Nanobody variants against a DUF4242 domain-containing protein

The target was a DUF4242 domain-containing protein from Ramlibacter tataouinensis.

Target sequence: MALFVIEREFAEQLELTADSVRLVSKINAETGVHWLFSFLSADKKKTYCLYEAPNAEAIREAARRANVPADVIVEVSEFRPESLV

Starting nanobody, numbered sequentially along the chain: EVKLVESGGGLVQPGGSLRLSCAASGSISRFQLIGWYRQTPGKQRDLVADIILGDDINYGDSVKGRFTISRDNTKNTVYLQMNSLKPEDTAVYYCYGLIDALNPYWGQGTQVTVSS

The predicted pose of the binder on its target:
């Protein structure tokens, strides 16, 4: 399992319902990925989502099943200023 | 195009039973989430029950143990069996589904009235 940031660009302002979130969560569990949290852009058309996944292919499969974008997928690690002191 | 159509609503006495049906014009198996909401006048729609990905069944707290959701793919229909009905269950019941995360579908609603 590794950490990934996923950039998603939507054609329209994002309006997710609780039901959409519940469906996405179930799809994620079946594809072996785990959604941690997201940042939503001020115009609501772009997200930066933090996931745990075995690889980027699992993230692409989850996104395909949920019909959400996965425009850029970057493997990352957490880096905090306080960890350097 | 896909449509959801409810049936089976009506008037029933307290303690009675009723079964709602929701038929899809396309294949019901295309819905990754399907279930029921209800609404009383002036209130938000409340989750009654749903099935996610065929096997994750969820109920609203006020209906647990009294209502049962089921799906019959051969009849292209989702059912809501409502037992031990109470006056508080009086509402318009809506079939609701998601083919994917961004595309919701709603039925027209069916009235359920629990009254002596």
């Amino acid at each position: 399992m590794a950490l990934f940031v996923i950039e998603r660009e939507f054609a329209e302002q994002l309006e997710l319902t609780a039901d959409s979130v519940r469906l996405v969560s179930k799809i994620n569990a079946e594809t072996g990925v785990h959604w941690l949290f997201s940042f939503l852009s001020a115009d609501k058309k772009k997200t930066y989502c933090l996931y745990e996944a075995p690889n980027a292919e699992a993230i692409r499969e989850a996104a395909r099943r949920a019909n959400v974008p996965a425009d850029v997928i970057v493997e990352v690690s957490e880096f905090r200023p306080e960890s350097l002191v | 195009e896909v449509k959801l159509v409810e049936s089976g609503g009506g008037l029933v006495q307290p303690g009675g039973s009723l079964r709602l049906s929701c038929a899809a014009s396309g294949s019901i198996s295309r819905f990754q989430l399907i279930g029921w909401y209800r609404q009383t006048p002036g209130k938000q729609r409340d989750l009654v029950a749903d099935i996610i990905l065929g096997d994750d069944i969820n109920y609203g707290d006020s209906v647990k143990g009294r209502f049962t959701i089921s799906r019959d793919n051969t009849k292209n229909t989702v059912y809501l069996q409502m037992n031990s009905l109470k006056p508080e269950d009086t509402a318009v019941y809506y079939c609701y589904g998601l083919i994917d995360a961004l595309n919701p579908y709603w039925g027209q609603g069916t009235q359920v009235t629990v009254s002596s």

All structures and effects on binding described here were computed, and none has been tested by experiment.

1. The first variant was D50A/D55T/N103Q. In the binder's CDR2, D50 formed a salt bridge with target R22 while lying near the like-charged target D19, and D55 had no steady contact. N103 in CDR3 grazed target N67. The variant was a poorer predicted binder than the starting design, which remained the baseline. Q103 hydrogen-bonded to the backbone of target E12, but A50 only brushed target D19, and binder D100 lost its hydrogen bond to target N67. Giving up the salt bridge may have cost more than relieving the repulsion gained.

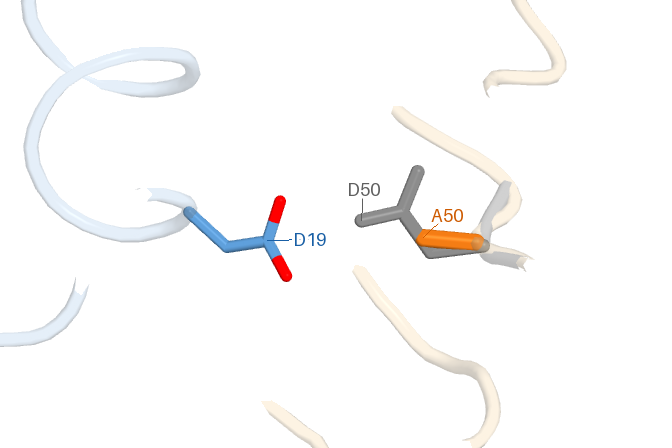
D50A near target D19, with the old binder laid onto the new pose, the old side chain in gray, the new one in orange and target residues in blue. Only one of the repeated predictions is pictured each time, with dashes for its possible hydrogen bonds; the text follows the consensus of the predictions, so the two can differ.

2. D56G/L102P replaced a CDR2 aspartate lying against target K26 and a CDR3 leucine resting on target V68. This was a much poorer predicted binder, and it could not be placed on the target with confidence. Glycine removes a side chain and proline restricts the backbone, so either could have unsettled its loop.

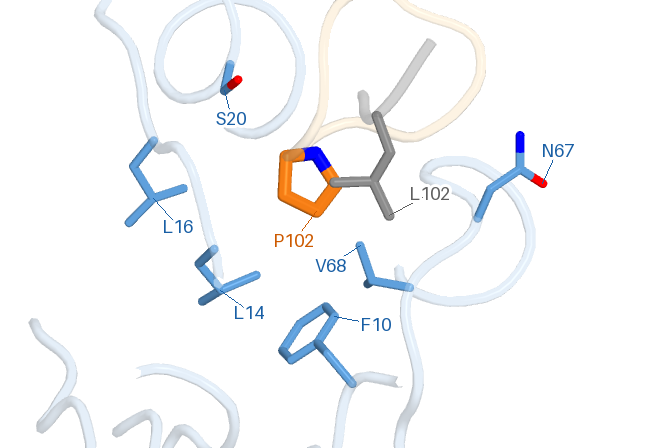
L102P with target F10, L14, L16, S20, N67 and V68.

3. N58R/L102R put arginines in place of the binder's N58, a CDR2 residue that just reached target R22, and L102, which lay on target V68. The result was a better predicted binder and became the baseline. R58 formed a salt bridge with target D19, though it also pressed against the like-charged target R22. R102 kept the V68 contact, added target F10 and hydrogen-bonded to the backbone of target N67. Arginine probably suited this spot because its long stem can cover nonpolar groups while its tip donates hydrogen bonds, although the two replacements were not separated here.

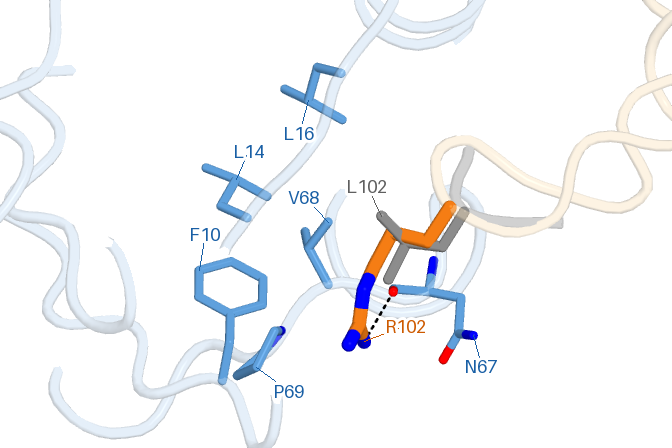
L102R among target F10, L14, L16, N67, V68 and P69.

4. Next came D55T/Y96K/A101P. Binder D55 had no lasting contact, and Y96 in CDR3 sat against target D19. A101, also in CDR3, touched target A66 and used its backbone to hydrogen-bond to target S20 and the A66 backbone. The variant was a far poorer predicted binder. K96 paired with target D19, and P101 lay against target S20, V24 and V68, but the bond to A66 disappeared, as expected for a residue with no backbone NH. Binder D100 also lost its bond to target N67, and R102 slid from target V68 to L14, suggesting that the loop had shifted.

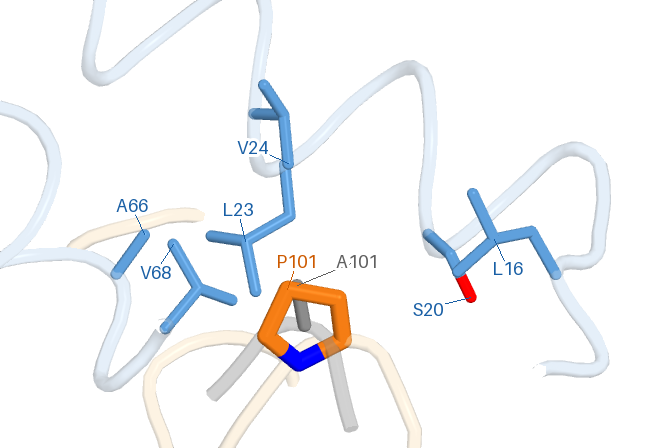
A101P with target L16, S20, L23, V24, A66 and V68.

5. Y96K/I99L/A101P again replaced the tyrosine on target D19 and the alanine bonded to target S20 and A66, now along with binder I99, which had no regular partner. It too was a much poorer predicted binder than the baseline. K96 made its salt bridge, the L99 backbone bonded to target N67, and P101 made broad nonpolar contact. These gains apparently did not offset losing the same three links: the backbone bond to target A66, binder D100 to target N67, and binder R102 to target V68.

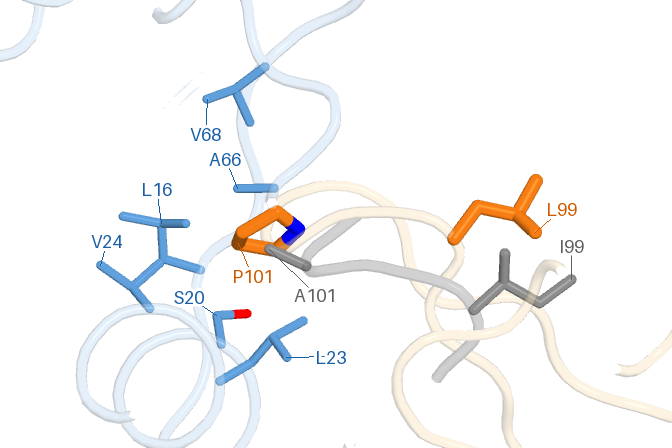
A101P and I99L, with target L16, S20, L23, V24, A66 and V68.

6. In L53I/Y96V/D100R, the binder residues replaced were L53 of CDR2, lying across target L23, K26 and E30; Y96, on target D19; and D100 of CDR3, hydrogen-bonded to target N67. A far poorer predicted binder resulted, with no reliable binding geometry. Reversing the charge at 100 may have disrupted the N67 contact, but the two β-branched side chains could also have contributed.

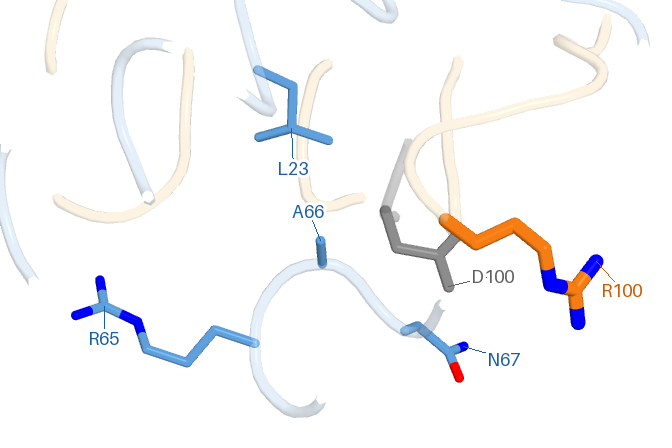
D100R near target L23, R65, A66 and N67.

7. Y96K/A101P took just the pair shared by variants 4 and 5, replacing the tyrosine against target D19 and the alanine held by target S20 and A66. The pair was enough to make a much poorer predicted binder. K96 again bridged to target D19, while the A66 backbone bond, the bond from binder D100 to target N67 and the contact of binder R102 with target V68 all went. Neither D55T nor I99L was therefore needed for this rearrangement.

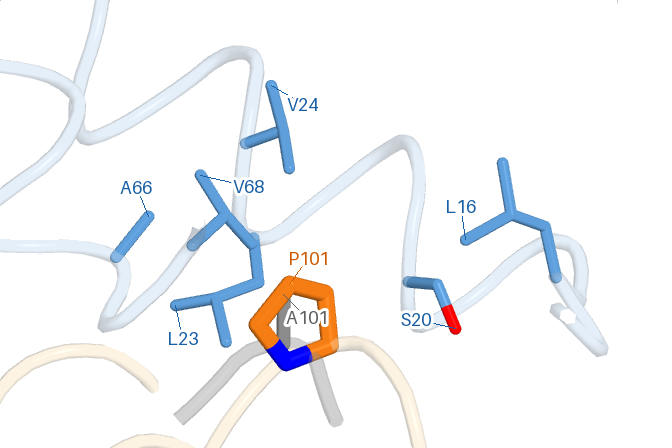
A101P beside target L16, S20, L23, V24, A66 and V68.

8. Y96K/I99L changed the binder's tyrosine on target D19 and the nearby isoleucine, which had no consistent contact. This was also a far poorer predicted binder. K96 formed the salt bridge, L99 found no partner, and the rest of the interface looked unchanged. The contacts did not explain the drop.

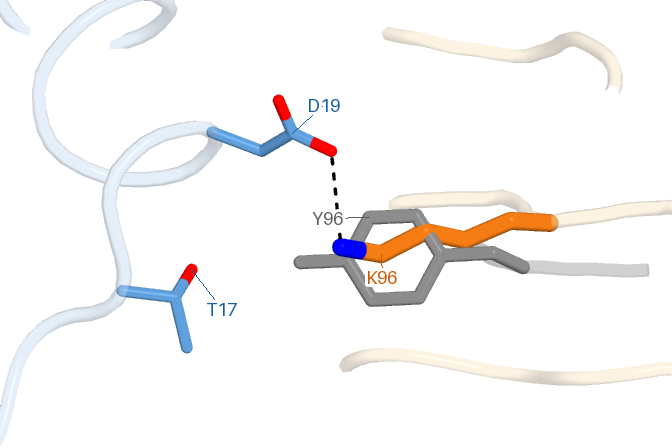
Y96K with target T17 and D19.

9. Y96K/P104G combined replacement of the same tyrosine, next to target D19, with that of a CDR3 proline that stayed clear of the target. As a predicted binder it was about equal to the baseline, which was kept. K96 both lay against target D19 and paired with its charge, while G104 made no steady contact. Lysine at 96 was thus tolerable, and its effect seemed to depend on the rest of the loop.

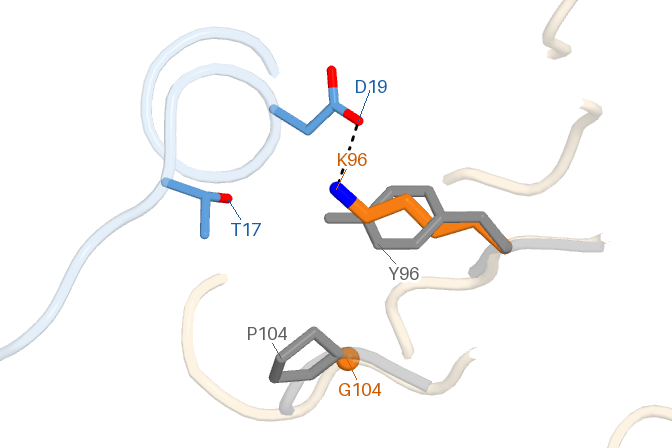
Y96K and P104G, with target T17 and D19.

10. D55T/A101P replaced the binder's noncontacting D55 and the alanine bonded to target S20 and A66, leaving Y96 in place. The variant was neither a better nor a poorer predicted binder, and was not adopted. P101 kept the S20 bond and nestled against target L23, V24, I27 and A66, while binder D100 and R102 held their contacts. The extra packing may have paid for the missing backbone bond. Comparison with variant 4 suggested that the trouble lay in combining P101 with K96.

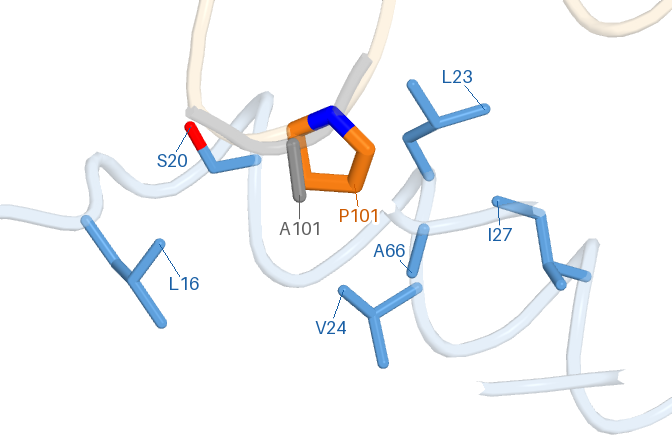
A101P among target L16, S20, L23, V24, I27 and A66.

11. Q32W/R102L/N103H involved CDR1, where binder Q32 lay on target L23 and hydrogen-bonded to the backbone of target R65. Binder R102 had engaged target F10, N67 and V68, and N103 had skimmed N67. The variant was a much poorer predicted binder, with no dependable pose. The starting design had docked with L102, so that reversion alone was an unlikely explanation, and the bulk of W32 or the change at 103 may have mattered.

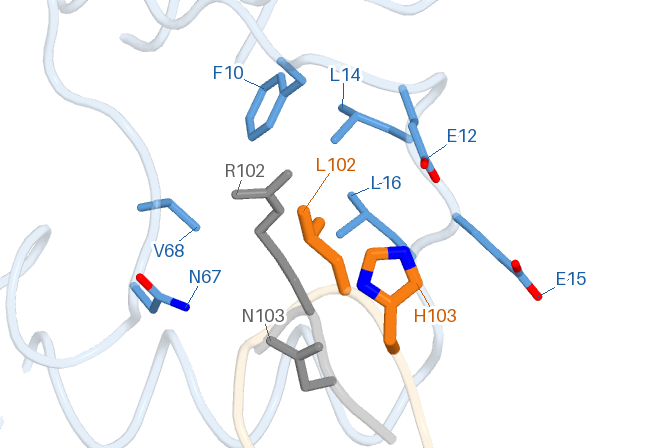
R102L and N103H, with target F10, E12, L14, E15, L16, N67 and V68.

12. L98Y/A101I enlarged two CDR3 residues, the leucine on target D19 and L23 and the alanine bonded to target S20 and A66. That made a far poorer predicted binder. Y98 hydrogen-bonded to target T17 but left L23. I101 reached target L16, L23, V24, A66 and V68, yet lost the backbone bond to A66, and binder R102 moved from target V68 to L14. The larger side chains probably pushed the loop out of position despite the added packing.

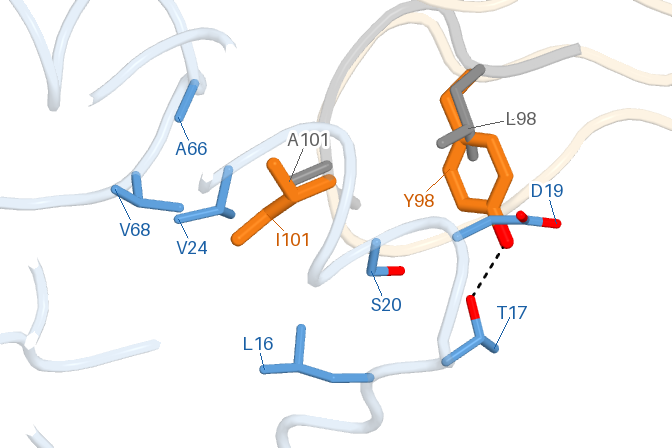
A101I and L98Y, with target L16, T17, D19, S20, V24, A66 and V68.

13. R58N/Y96K exchanged two binder residues near target D19: R58, which paired with it while crowding target R22, and Y96, which rested against it. The variant was a comparable predicted binder, so the baseline stood. N58 hardly reached target R22, and K96 took over the salt bridge. A positive partner for target D19 could apparently come from either position.

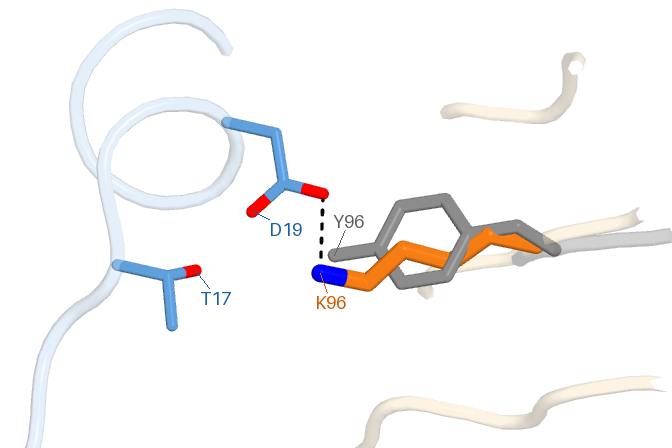
Y96K beside target T17 and D19.

14. L53R/R58Q/L98V replaced the binder's L53 on target L23, K26 and E30, its R58 paired with target D19, and its L98 on target D19 and L23. It was a much poorer predicted binder, and its placement was uncertain. Changing two leucines over target L23 while removing the salt bridge may have been too much at once.

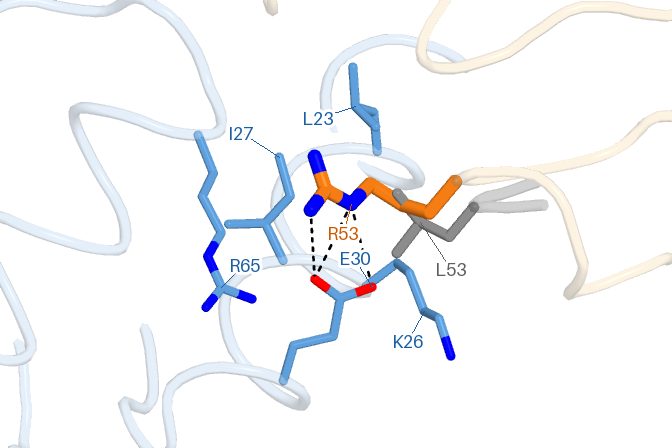
L53R near target L23, K26, I27, E30 and R65.

15. Q32M/Y96L/A101I put hydrophobic side chains where binder Q32 bonded to the backbone of target R65, Y96 met target D19, and A101 bonded to target S20 and A66. The outcome was a far poorer predicted binder without a credible pose. Methionine cannot donate glutamine's hydrogen bond and leucine offers an aspartate little, but no single replacement could be blamed.

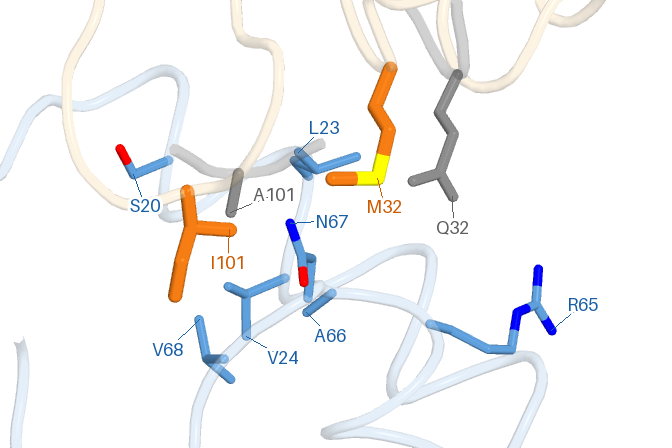
A101I and Q32M, with target S20, L23, V24, R65, A66, N67 and V68.

16. L53R/R58L swapped residue types in CDR2, where L53 covered target L23, K26 and E30 and R58 bridged to target D19. The swap gave a poorer predicted binder. R53 packed along the target helix and paired with target E30, but also approached the positive target R65. L58 scarcely touched target R22, and binder Y96 now hydrogen-bonded to target D19. Repulsion at 53, or leaving D19 without a charged partner, could have outweighed the new salt bridge.

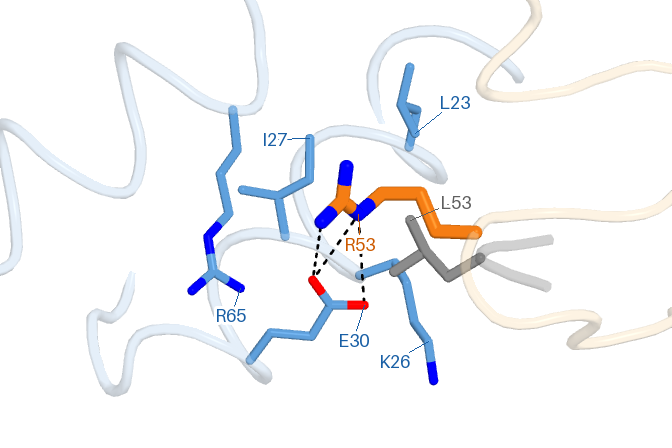
L53R with target L23, K26, I27, E30 and R65.

17. Q32V/R58W/N103T altered all three binder loops, at the glutamine touching target L23 and R65, the arginine paired with target D19, and the asparagine at the edge of target N67. This was a much poorer predicted binder, with no well-defined complex. Losing both the R65 hydrogen bond and the D19 salt bridge was a plausible cause. Every replacement of Q32 had left the pose uncertain, though always alongside other changes.

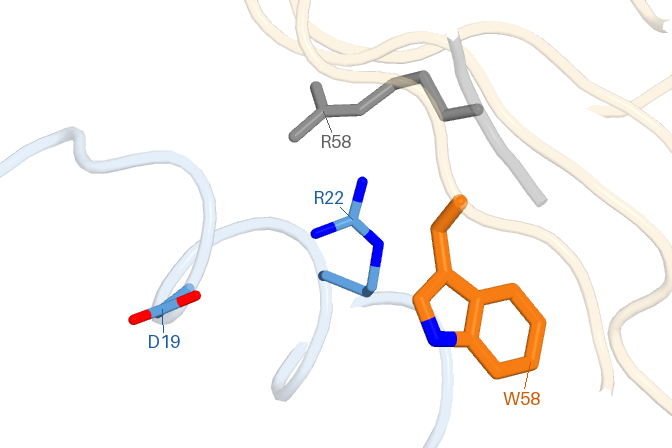
R58W near target D19 and R22.

18. R58N/Y96K/P104G replaced the binder's R58, set between target D19 and R22, its Y96 on target D19, and its noncontacting P104. Together these made a better predicted binder, which became the baseline. K96 packed against target D19 and formed the salt bridge, N58 only brushed target R22, and binder D50 no longer lay close to target D19. G104 still had no steady contact. Variants 9 and 13 had each carried only two of these replacements without gain, so the benefit appeared cooperative. Glycine may have let CDR3 accommodate the lysine, while removing R58 spared it a competing positive charge.

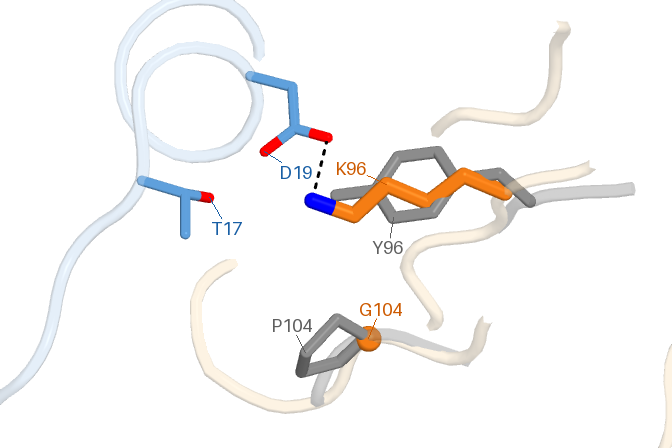
Y96K and P104G, shown with target T17 and D19.

19. K96N/L98S/D100Y changed three CDR3 residues: the lysine paired with target D19, the leucine on target D19, S20 and L23, and the aspartate bonded to target N67. Against the new baseline it was a far poorer predicted binder and could not be docked convincingly. It probably gave up charge pairing, nonpolar packing and a hydrogen bond together, and their separate costs were unknown.

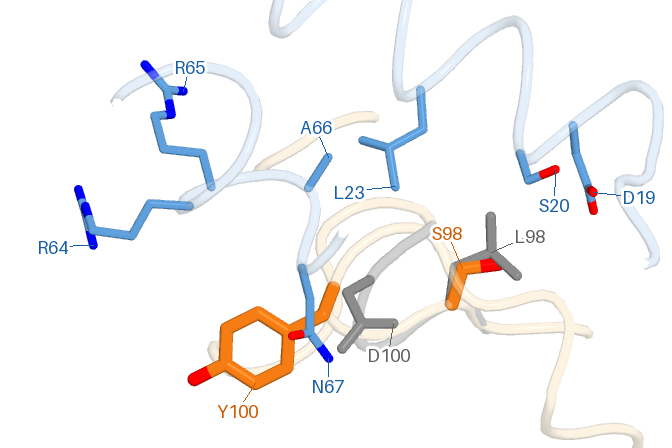
D100Y and L98S, with the variant laid onto the earlier design's pose near target D19, S20, L23, R64, R65, A66 and N67.

Variant 18 was the best design overall. It differed from the start by Y96K/L102R/P104G, position 58 having returned to asparagine, and it was a far better predicted binder, with a moderately confident interface.

Final sequence: EVKLVESGGGLVQPGGSLRLSCAASGSISRFQLIGWYRQTPGKQRDLVADIILGDDINYGDSVKGRFTISRDNTKNTVYLQMNSLKPEDTAVYYCKGLIDARNGYWGQGTQVTVSS

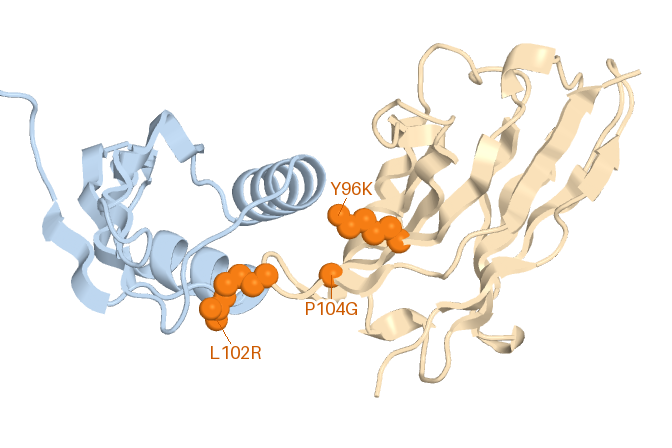
The final complex, with the target in pale blue, the binder in pale orange and side chains that differ from the start as orange spheres.

The predictions favored a binder that matched the charges along the target helix from D19 to E30 and covered its exposed L23. Target D19 was best served by one positive partner, binder K96, accompanied by N58 and G104. Target R22 paired with binder D50, and the framework residue Y37 hydrogen-bonded to both of those target residues. Binder I52, L53 and L98 supplied aliphatic packing around target L23.

At target R65 through V68, the favored design relied on hydrogen bonds from binder Q32 to the R65 backbone, from the backbone of a small A101 to A66, and from D100 to N67. A long side chain with a donor tip, binder R102, reached target F10, V68 and the N67 backbone.

The predictions argued against pairing K96 with P101 or L99, and against enlarging 98 and 101 together. Variants that replaced binder Q32, D50, L53, L98 or D100 were all poorer predicted binders, although none of those positions was changed alone. Added packing generally did not help when it displaced the polar contacts of CDR3.